Interviewer: The target is an alpha/beta hydrolase family protein from Vibrio: MHGINATALDFASLIEKVDQSKYQIWVFNYPSGLSLSLNSKGLNNLLHTVVTEYKVQQLHVVAHSMGGLIVTNSIRQCQIGQLCNFVSSITTISSPFGGVASAKQGVEYSPIVMPAWVDLNPDGKFIAELFGSKTKNHTPHFLAFGYNSGELFNTNSNDGVIDLSSQLSRPAQLNADQILGYDENHLSILDNDDLFEDLSEFWLRSEQE

The starting antibody Fv, numbered sequentially along each chain, is: VH: QVQLVQSGAEVKKPGESVKVSCKASGYPFIGYAMHWVRQAPGQGLEWMGWILPGTGITQYNEKFKGRVTITADKSTSTAYMELSSLRSEDTAVYYCARLKYYDDYWGQGTTVTVSS VL: DIQMTQSPSSLSASVGDRVTITCKASQNIYSYLAWYQQKPGKAPKLLISSASSLQSGVPSRFSGSGSGTDFTLTISSLQPEDFATYFCQQELVWPLTFGQGTKVEIK

The two are predicted to dock like this:
């Protein structure tokens, strides 16, 4: 049994494309207003429930925007005890791994309250430690990012919300096992057919490990 | 199985340009950044920049101040590094590399000698 | 740019000796530090990432420690094949920066 962790409203197109004869879909919605660290602990509790109560053997996690930071931190923490070996892959889509310099409010599905804004500080502890303390266990990571090739005069290309320098931060690039860009904005990337095809191929490769 | 094979040694004069190639095999070329790193004789390593071959997006070390151009050809799985306005201090071994937290692969190196 | 300073620049040791190489970053890099080994005429090879995580196939006599600004590579019992130059590299920000290297020679 395979599961997908997604925010249902913005993942509608992706959910419709998934072969549900092969995958079971799970949607994780996290509380608005909590810090990213607290939401990561909440996700860890859910993952433990998934394994122990529903007997899930392989899980693929798909996250968008700030959700990618939550997932990355959650997996980093649970890998220390080898408590997430059932997670076969993570896919992060348009995630601000370098933080948000102006604390701009994108069309993100993550909590948008003062604690979450502190964690999004590019110079803050959460961003700095997000890929730190690596263990021998590695979860396959597909880094999908958005850019706008039609905005040729933008000196720092972006997806309409998140700069490329944040989506492609150095620690994120070094962590990822696949890095692919899509000429899409922050939301339209979720509807991209090539992204779904690339994701499906990544799932199959990650299951064969 | 992953291999990075670089072009052969070059001898250049100051003010000329050099273009080093790096042909990749054994992995999905467009899904990984390709880095360029150089090493002057008896010296340490110096990072020059990277390219994401799928998009052509690059980032360069500011030390080279527009003298370096990194490109990729998706159809041949080959990355290129061009260094212009060569100086004697650009004499070095130039490496392409796929750098990740969990593994690395390096080309064999290309010696570039800049002499008058 | 983050400056990486290694110490010593070179050392000589006998087979079986414990060897310690230090690396200091000019600012906090948390645990974002890699160690590379380079043998003469060869490309560098990653030994350790994230300050302490050994790469697959790296002998257990190699270990890394430290965080923040001060890091250490230790070879617990030097072997003849460990004759090489060792580099640290910060993995936190662009540009990637390397230490100047430590040459390990067998007596």
């Amino acid at each position: 049994m395979h599961g997908i962790n997604a925010t249902a409203l913005d993942f509608a197109s992706l959910i419709e494309k998934v072969d549900q004869s092969k995958y079971q879909i799970w949607v994780f919605n996290y509380p608005s207003g909590l810090s990213l660290s607290l939401n990561s602990k909440g996700l860890n509790n859910l993952l433990h429930t998934v394994v122990t109560e529903y007997k899930v053997q392989q899980l693929h996690v798909v996250a968008h925007s700030m959700g990618g930071l939550i997932v990355t931190n959650s997996i980093r923490q649970c890998q220390i005890g080898q408590l997430c070996n059932f997670v076969s892959s993570i896919t992060t889509i348009s995630s601000p791994f370098g933080g948000v310099a102006s604390a701009k409010q994108g069309v993100e599905y993550s909590p948008i309250v003062m604690p979450a804004w502190v964690d999004l500080n590019p110079d803050g502890k959460f961003i700095a430690e997000l890929f730190g303390s690596k263990t021998k266990n590695h979860t396959p990571h597909f880094l999908a990012f958005g850019y706008n090739s039609g905005e040729l005069f933008n000196t720092n290309s972006n997806d309409g919300v998140i700069d490329l320098s944040s989506q492609l931060s150095r620690p994120a690039q070094l962590n990822a096992d696949q890095i692919l860009g899509y000429d899409e904005n922050h939301l339209s990337i979720l509807d991209n057919d090539d992204l779904f095809e690339d994701l499906s191929e990544f799932w199959l490769r990650s299951e064969q490990e | 199985q992953v291999q990075l094979v670089q072009s052969g040694a070059e001898v250049k004069k100051p003010g000329e340009s050099v273009k080093v190639s790096c042909k990749a095999s054994g992995y999905p070329f467009i899904g990984y950044a390709m880095h360029w790193v150089r090493q002057a004789p008896g010296q340490g390593l110096e990072w020059m920049g990277w390219i994401l071959p799928g998009t052509g997006i690059t980032q360069y070390n500011e030390k080279f101040k527009g003298r370096v151009t990194i490109t990729a050809d998706k159809s041949t799985s080959t990355a290129y590094m061009e260094l212009s306005s060569l100086r004697s201090e650009d004499t070095a071994v130039y490496y392409c590399a796929r750098l990740k937290y969990y593994d690395d692969y390096w080309g064999q190196g290309t010696t570039v000698t800049v002499s008058s | 740019d983050i400056q990486m300073t290694q110490s010593p620049s070179s050392l000589s040791a006998s087979v079986g000796d414990r060897v310690t190489i230090t690396c200091k970053a000019s600012q906090n890099i948390y645990s974002y530090l890699a160690w590379y080994q380079q043998k003469p005429g060869k490309a560098p090879k990653l030994l350790i990432s994230s300050a302490s995580s050994l790469q697959s196939g790296v002998p257990s006599r190699f270990s890394g420690s430290g965080s923040g600004t001060d890091f250490t590579l230790t070879i617990s019992s030097l072997q003849p094949e460990d004759f090489a130059t060792y580099f640290c590299q910060q993995e936190l920000v662009w540009p990637l920066t390397f230490g100047q290297g430590t040459k390990v020679e067998i007596k």

Designer: Every structure and change in binding here is a computational prediction, not a measurement.

Interviewer: With H: and L: marking the antibody's heavy and light chains, and target residues unprefixed, what does L: leucine 92 to valine do?

Designer: It scores below the parent sequence. In CDR-L3, leucine grazes Ala128, Arg170 and Pro171, while the shorter valine reaches only Arg170. Nearby, L:Tyr30 loses Glu129 and L:Tyr32 its hydrogen bond to Gly132, which may outweigh the contacts gained elsewhere.

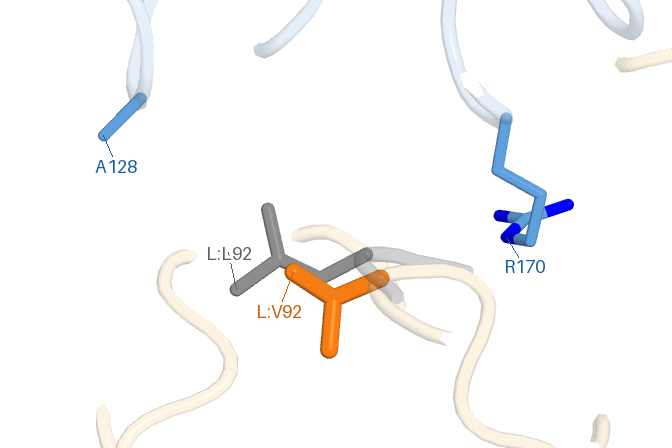
L: leucine 92 to valine beside Ala128 and Arg170, with the old side chain gray, the new one orange and the target blue. Each close-up shows one of several predicted models, with close polar atoms joined by dashes; the discussion ignores those that don't recur across predictions.

Interviewer: What about combining H: isoleucine 30 to proline, H: threonine 55 to leucine, H: tyrosine 102 to aspartate and L: tyrosine 30 to leucine?

Designer: That mutant scores far below the parent sequence. Originally, H:Ile30 rests on Leu180, H:Thr55 on Tyr147 and Gly181, H:Tyr102 on His138, and L:Tyr30 on Ala128 and Glu129. The mutant has no reliably predicted binding arrangement, so no single mutation can be blamed.

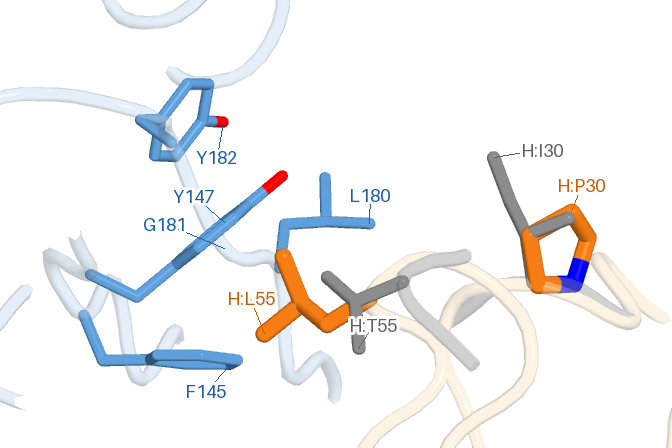
H: threonine 55 to leucine and H: isoleucine 30 to proline, overlaid on the parent pose near Tyr147, Leu180 and Gly181.

Interviewer: And L: tyrosine 32 to leucine?

Designer: It also scores far below. This CDR-L1 tyrosine hydrogen bonds to the backbone of Ala128, Phe131 and Gly132, where a helix runs into a loop, and lies against Ala128, Phe131 and Pro171. Leucine, with neither ring nor hydroxyl, only brushes Ala128 and Gly132.

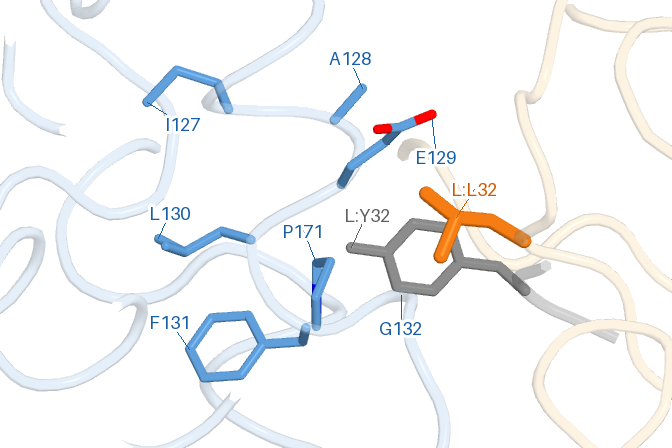
L: leucine replacing tyrosine 32 near Ala128, Phe131, Gly132 and Pro171.

Interviewer: Take H: lysine 100 to methionine, L: tyrosine 32 to threonine, L: glutamate 91 to aspartate and L: leucine 96 to tryptophan together.

Designer: The score falls far below the parent's, and the model cannot place the mutant with confidence. Methionine cannot reproduce the salt bridge from H:Lys100 to Asp177 or its hydrogen bond to the Ala176 backbone, and threonine lacks tyrosine's reach. The other mutations alter residues beside Arg170. Their separate effects are unknown.

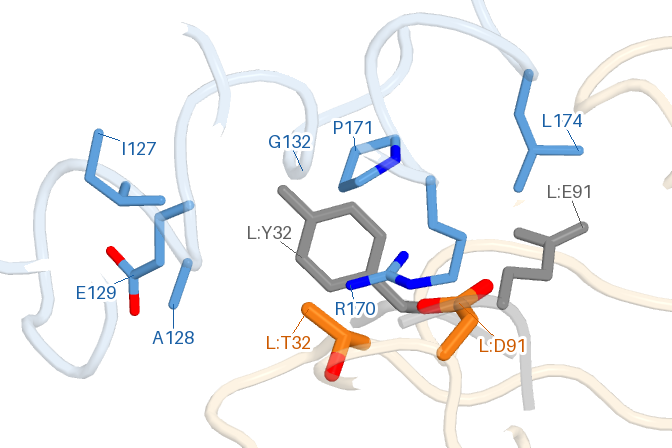
L: tyrosine 32 to threonine and L: glutamate 91 to aspartate near Ala128, Gly132, Arg170 and Leu174.

Interviewer: How does L: tyrosine 32 to phenylalanine fare?

Designer: It scores far below the parent sequence, with no dependable pose. Only the hydroxyl is removed, which suggests that its hydrogen bonds to the target backbone matter and a ring alone is insufficient.

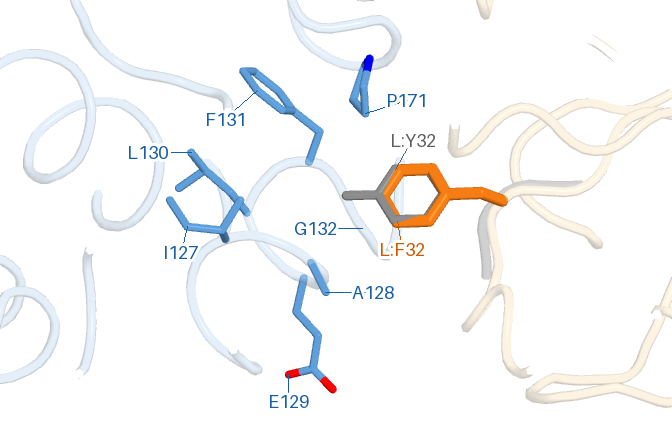
L: tyrosine 32 to phenylalanine near Ala128, Phe131, Gly132 and Pro171.

Interviewer: What happens with H: glycine 31 to leucine?

Designer: It scores level with the parent sequence, which stays. This CDR-H1 position forms a backbone-to-backbone hydrogen bond with Ile179, on a target strand. Leucine keeps it and adds packing against Gln178 and Leu180, but H:Ile30 loses Leu180, so gain and loss may cancel.

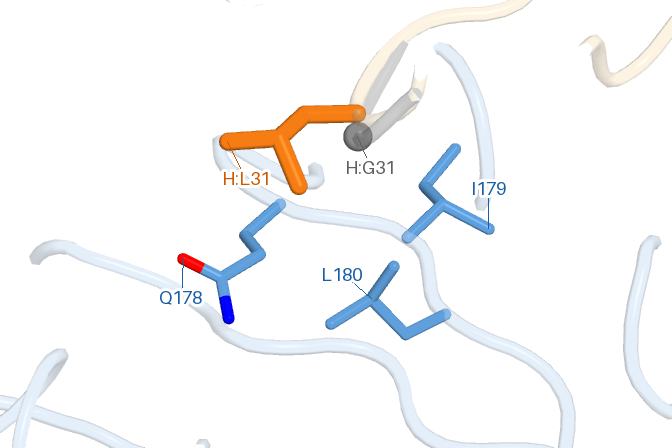
H: glycine 31 to leucine beside Gln178, Ile179 and Leu180.

Interviewer: And H: glycine 31 to histidine?

Designer: This one scores above and becomes the parent sequence. Histidine also keeps the Ile179 bond and covers Gln178 and Leu180, without costing H:Ile30 its contact. Its flat, polar ring plausibly suits a surface that pairs a polar side chain with a greasy one.

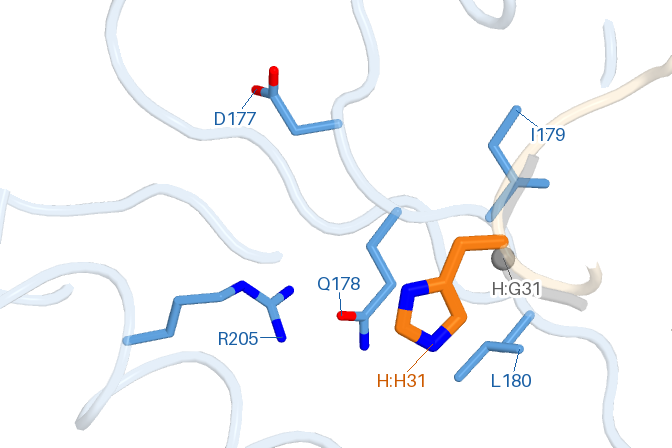
H: glycine 31 to histidine beside Gln178, Ile179 and Leu180.

Interviewer: What does H: leucine 52 to isoleucine do?

Designer: It scores below the new parent. In CDR-H2, leucine sits on a hydrophobic patch of Phe145, Leu168 and Ile179. Isoleucine, branching closer to the backbone, misses Ile179, so shape seems to matter. The light chain also loses contacts with Lys134, while H:Trp50 and H:Gln59 pick up Thr155.

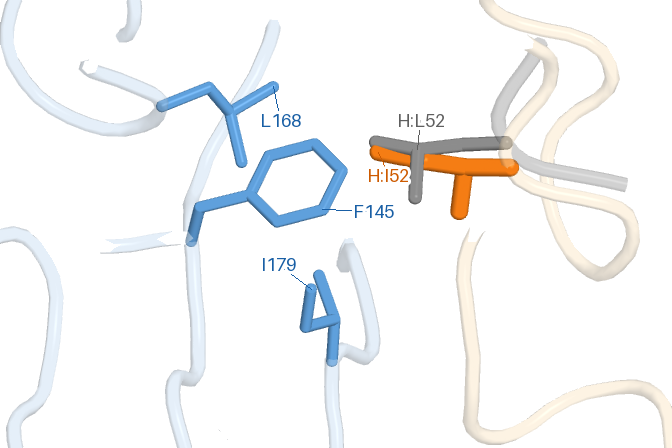
H: leucine 52 to isoleucine against Phe145, Leu168 and Ile179.

Interviewer: How about L: tryptophan 94 to tyrosine?

Designer: The mutant scores above the parent sequence and replaces it. Tryptophan in CDR-L3 lies against Arg170 and Gln173 on a target helix. Tyrosine stays against Arg170 and hydrogen bonds to Gln173. That bond may explain the gain, although H:Trp50 loses Gln173 and hydrogen bonds to the Leu174 and Lys134 backbones disappear.

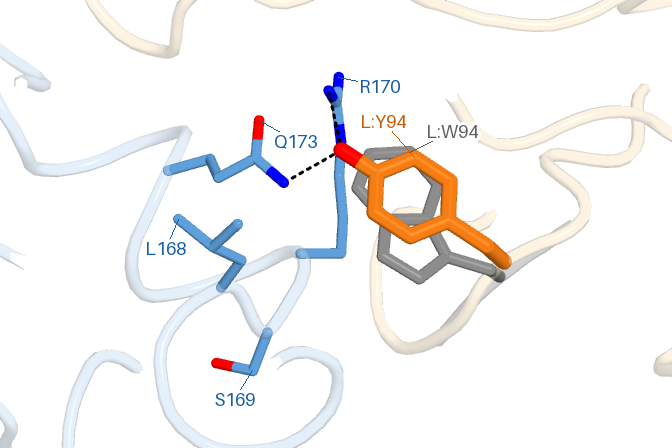
L: tryptophan 94 to tyrosine beside Arg170 and Gln173.

Interviewer: And H: glycine 54 to glutamine?

Designer: The score is essentially unchanged, so the parent keeps glycine. Glycine has no steady contact, whereas glutamine lies on Leu180 and hydrogen bonds to the Gly181 backbone. H:Ala-free CDR-H3 also shifts, with H:Tyr101 regaining its backbone bond to Leu174, while L:Ser50 loses Lys134. The contacts don't explain why nothing is gained.

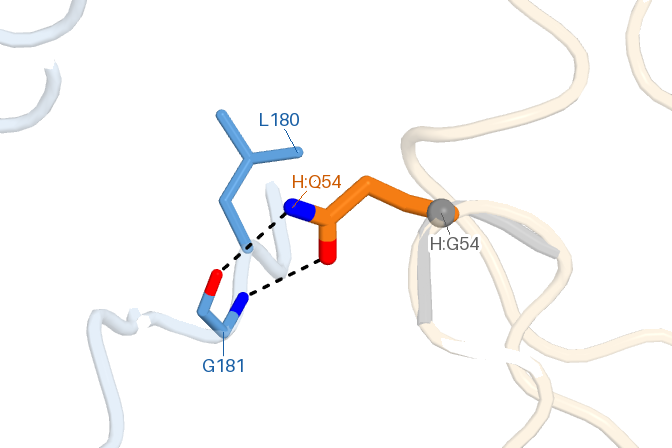
H: glycine 54 to glutamine beside Leu180 and Gly181.

Interviewer: What comes of L: serine 50 to arginine?

Designer: It scores about even with the parent and is not kept. Serine in CDR-L2 touches Lys134, while arginine hydrogen bonds to the backbone of Phe131 and Gly132. L:Tyr32 loses its own bond to Gly132, so arginine may simply be competing for a site already served.

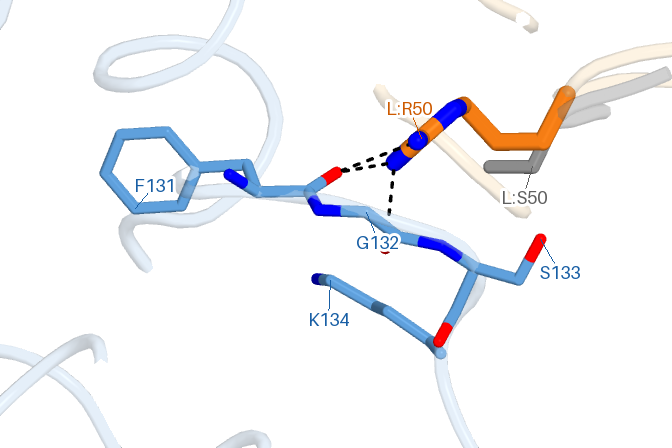
L: serine 50 to arginine near Phe131, Gly132 and Lys134.

Interviewer: What about H: leucine 52 to tryptophan?

Designer: That scores far below the parent sequence. Tryptophan keeps Ile179 and reaches Gln173, but abandons Phe145 and Leu168. It is probably too bulky to settle into the patch. Like isoleucine, it covers only part of what leucine does.

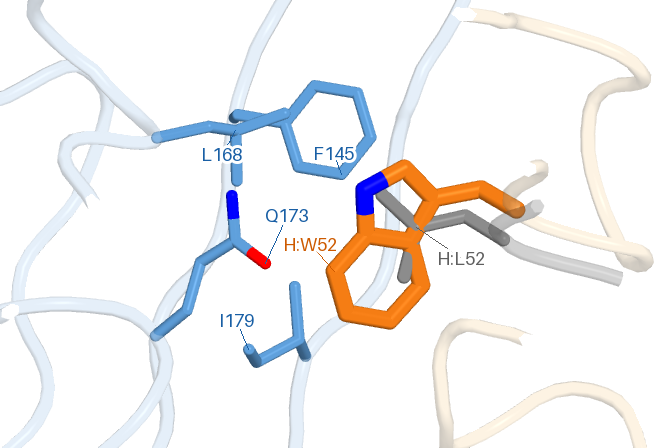
H: leucine 52 to tryptophan near Phe145, Leu168, Gln173 and Ile179.

Interviewer: Now combine H: isoleucine 30 to glutamine, H: tyrosine 101 to glutamate, L: tyrosine 32 to phenylalanine and L: tyrosine 94 to tryptophan.

Designer: Together they score far below the parent. L:Phe32 still packs but makes no hydrogen bonds to the target, and L:Trp94 trades the Gln173 bond for one to the Leu168 backbone. H:Gln30 only skims Leu180, and H:Glu101 holds Leu174 but leaves Lys134. Both light-chain choices are disfavored individually, so this says little about the heavy-chain pair.

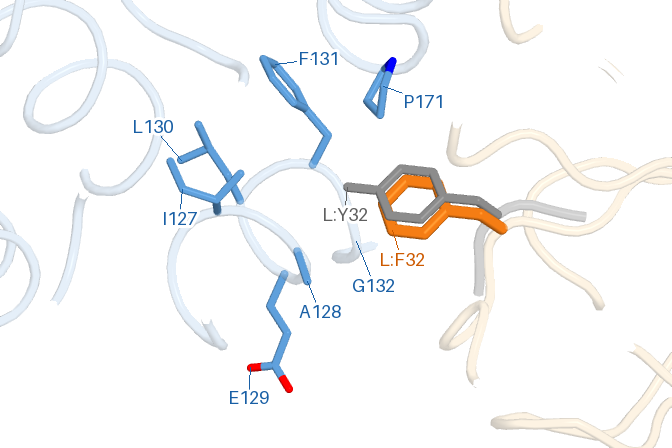
L: tyrosine 32 to phenylalanine near Ala128, Phe131, Gly132 and Pro171.

Interviewer: And H: glycine 54 to glutamine with H: lysine 100 to arginine, H: tyrosine 101 to alanine and L: leucine 92 to tyrosine?

Designer: This mutant scores above the parent sequence and is carried forward. In CDR-H3, H:Arg100 keeps the Ala176 bond and restores the Asp177 salt bridge, which the parent lacks. H:Ala101 gives up Lys134 but still packs against Leu174 and gains a backbone bond to it, perhaps leaving room for H:Tyr102 to engage Asn175. L:Tyr92 rests on Ala128, and H:Gln54 again meets Leu180 and Gly181. Glutamine alone is neutral and the others are not isolated, so the credit belongs to the combination.

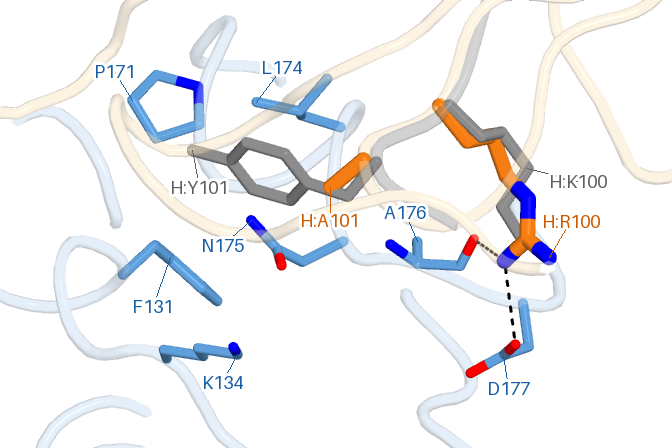
H: lysine 100 to arginine and H: tyrosine 101 to alanine near Lys134, Leu174, Ala176 and Asp177.

Interviewer: Which design is best overall?

Designer: That one, which scores far above the start and has a confidently predicted interface. It carries H:His31, H:Gln54, H:Arg100, H:Ala101, L:Tyr92 and L:Tyr94: VH: QVQLVQSGAEVKKPGESVKVSCKASGYPFIHYAMHWVRQAPGQGLEWMGWILPQTGITQYNEKFKGRVTITADKSTSTAYMELSSLRSEDTAVYYCARLRAYDDYWGQGTTVTVSS VL: DIQMTQSPSSLSASVGDRVTITCKASQNIYSYLAWYQQKPGKAPKLLISSASSLQSGVPSRFSGSGSGTDFTLTISSLQPEDFATYFCQQEYVYPLTFGQGTKVEIK

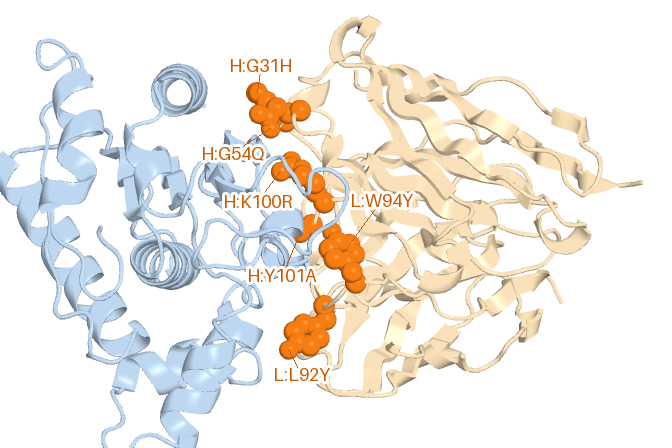
The final complex, with the target pale blue, the binder pale orange and side chains that differ from the start as orange spheres.

Interviewer: What does this target want from a binder?

Designer: The predictions favor tyrosine at L:32, with its hydroxyl toward the backbone of Ala128, Phe131 and Gly132, and leucine at H:52, fitted to Phe145, Leu168 and Ile179. They favor histidine at H:31 along the Gln178 to Leu180 strand, and tyrosine at L:94 against Arg170 and Gln173. With support only as a group, they also favor arginine at H:100 facing Asp177, alanine at H:101, glutamine at H:54 and tyrosine at L:92.

They disfavor removing the L:Tyr32 hydroxyl, putting isoleucine or tryptophan at H:52, and shrinking L:92 to valine. Added contacts that displace a neighbor's, as with H:Leu31 or L:Arg50, bring no predicted gain in binding.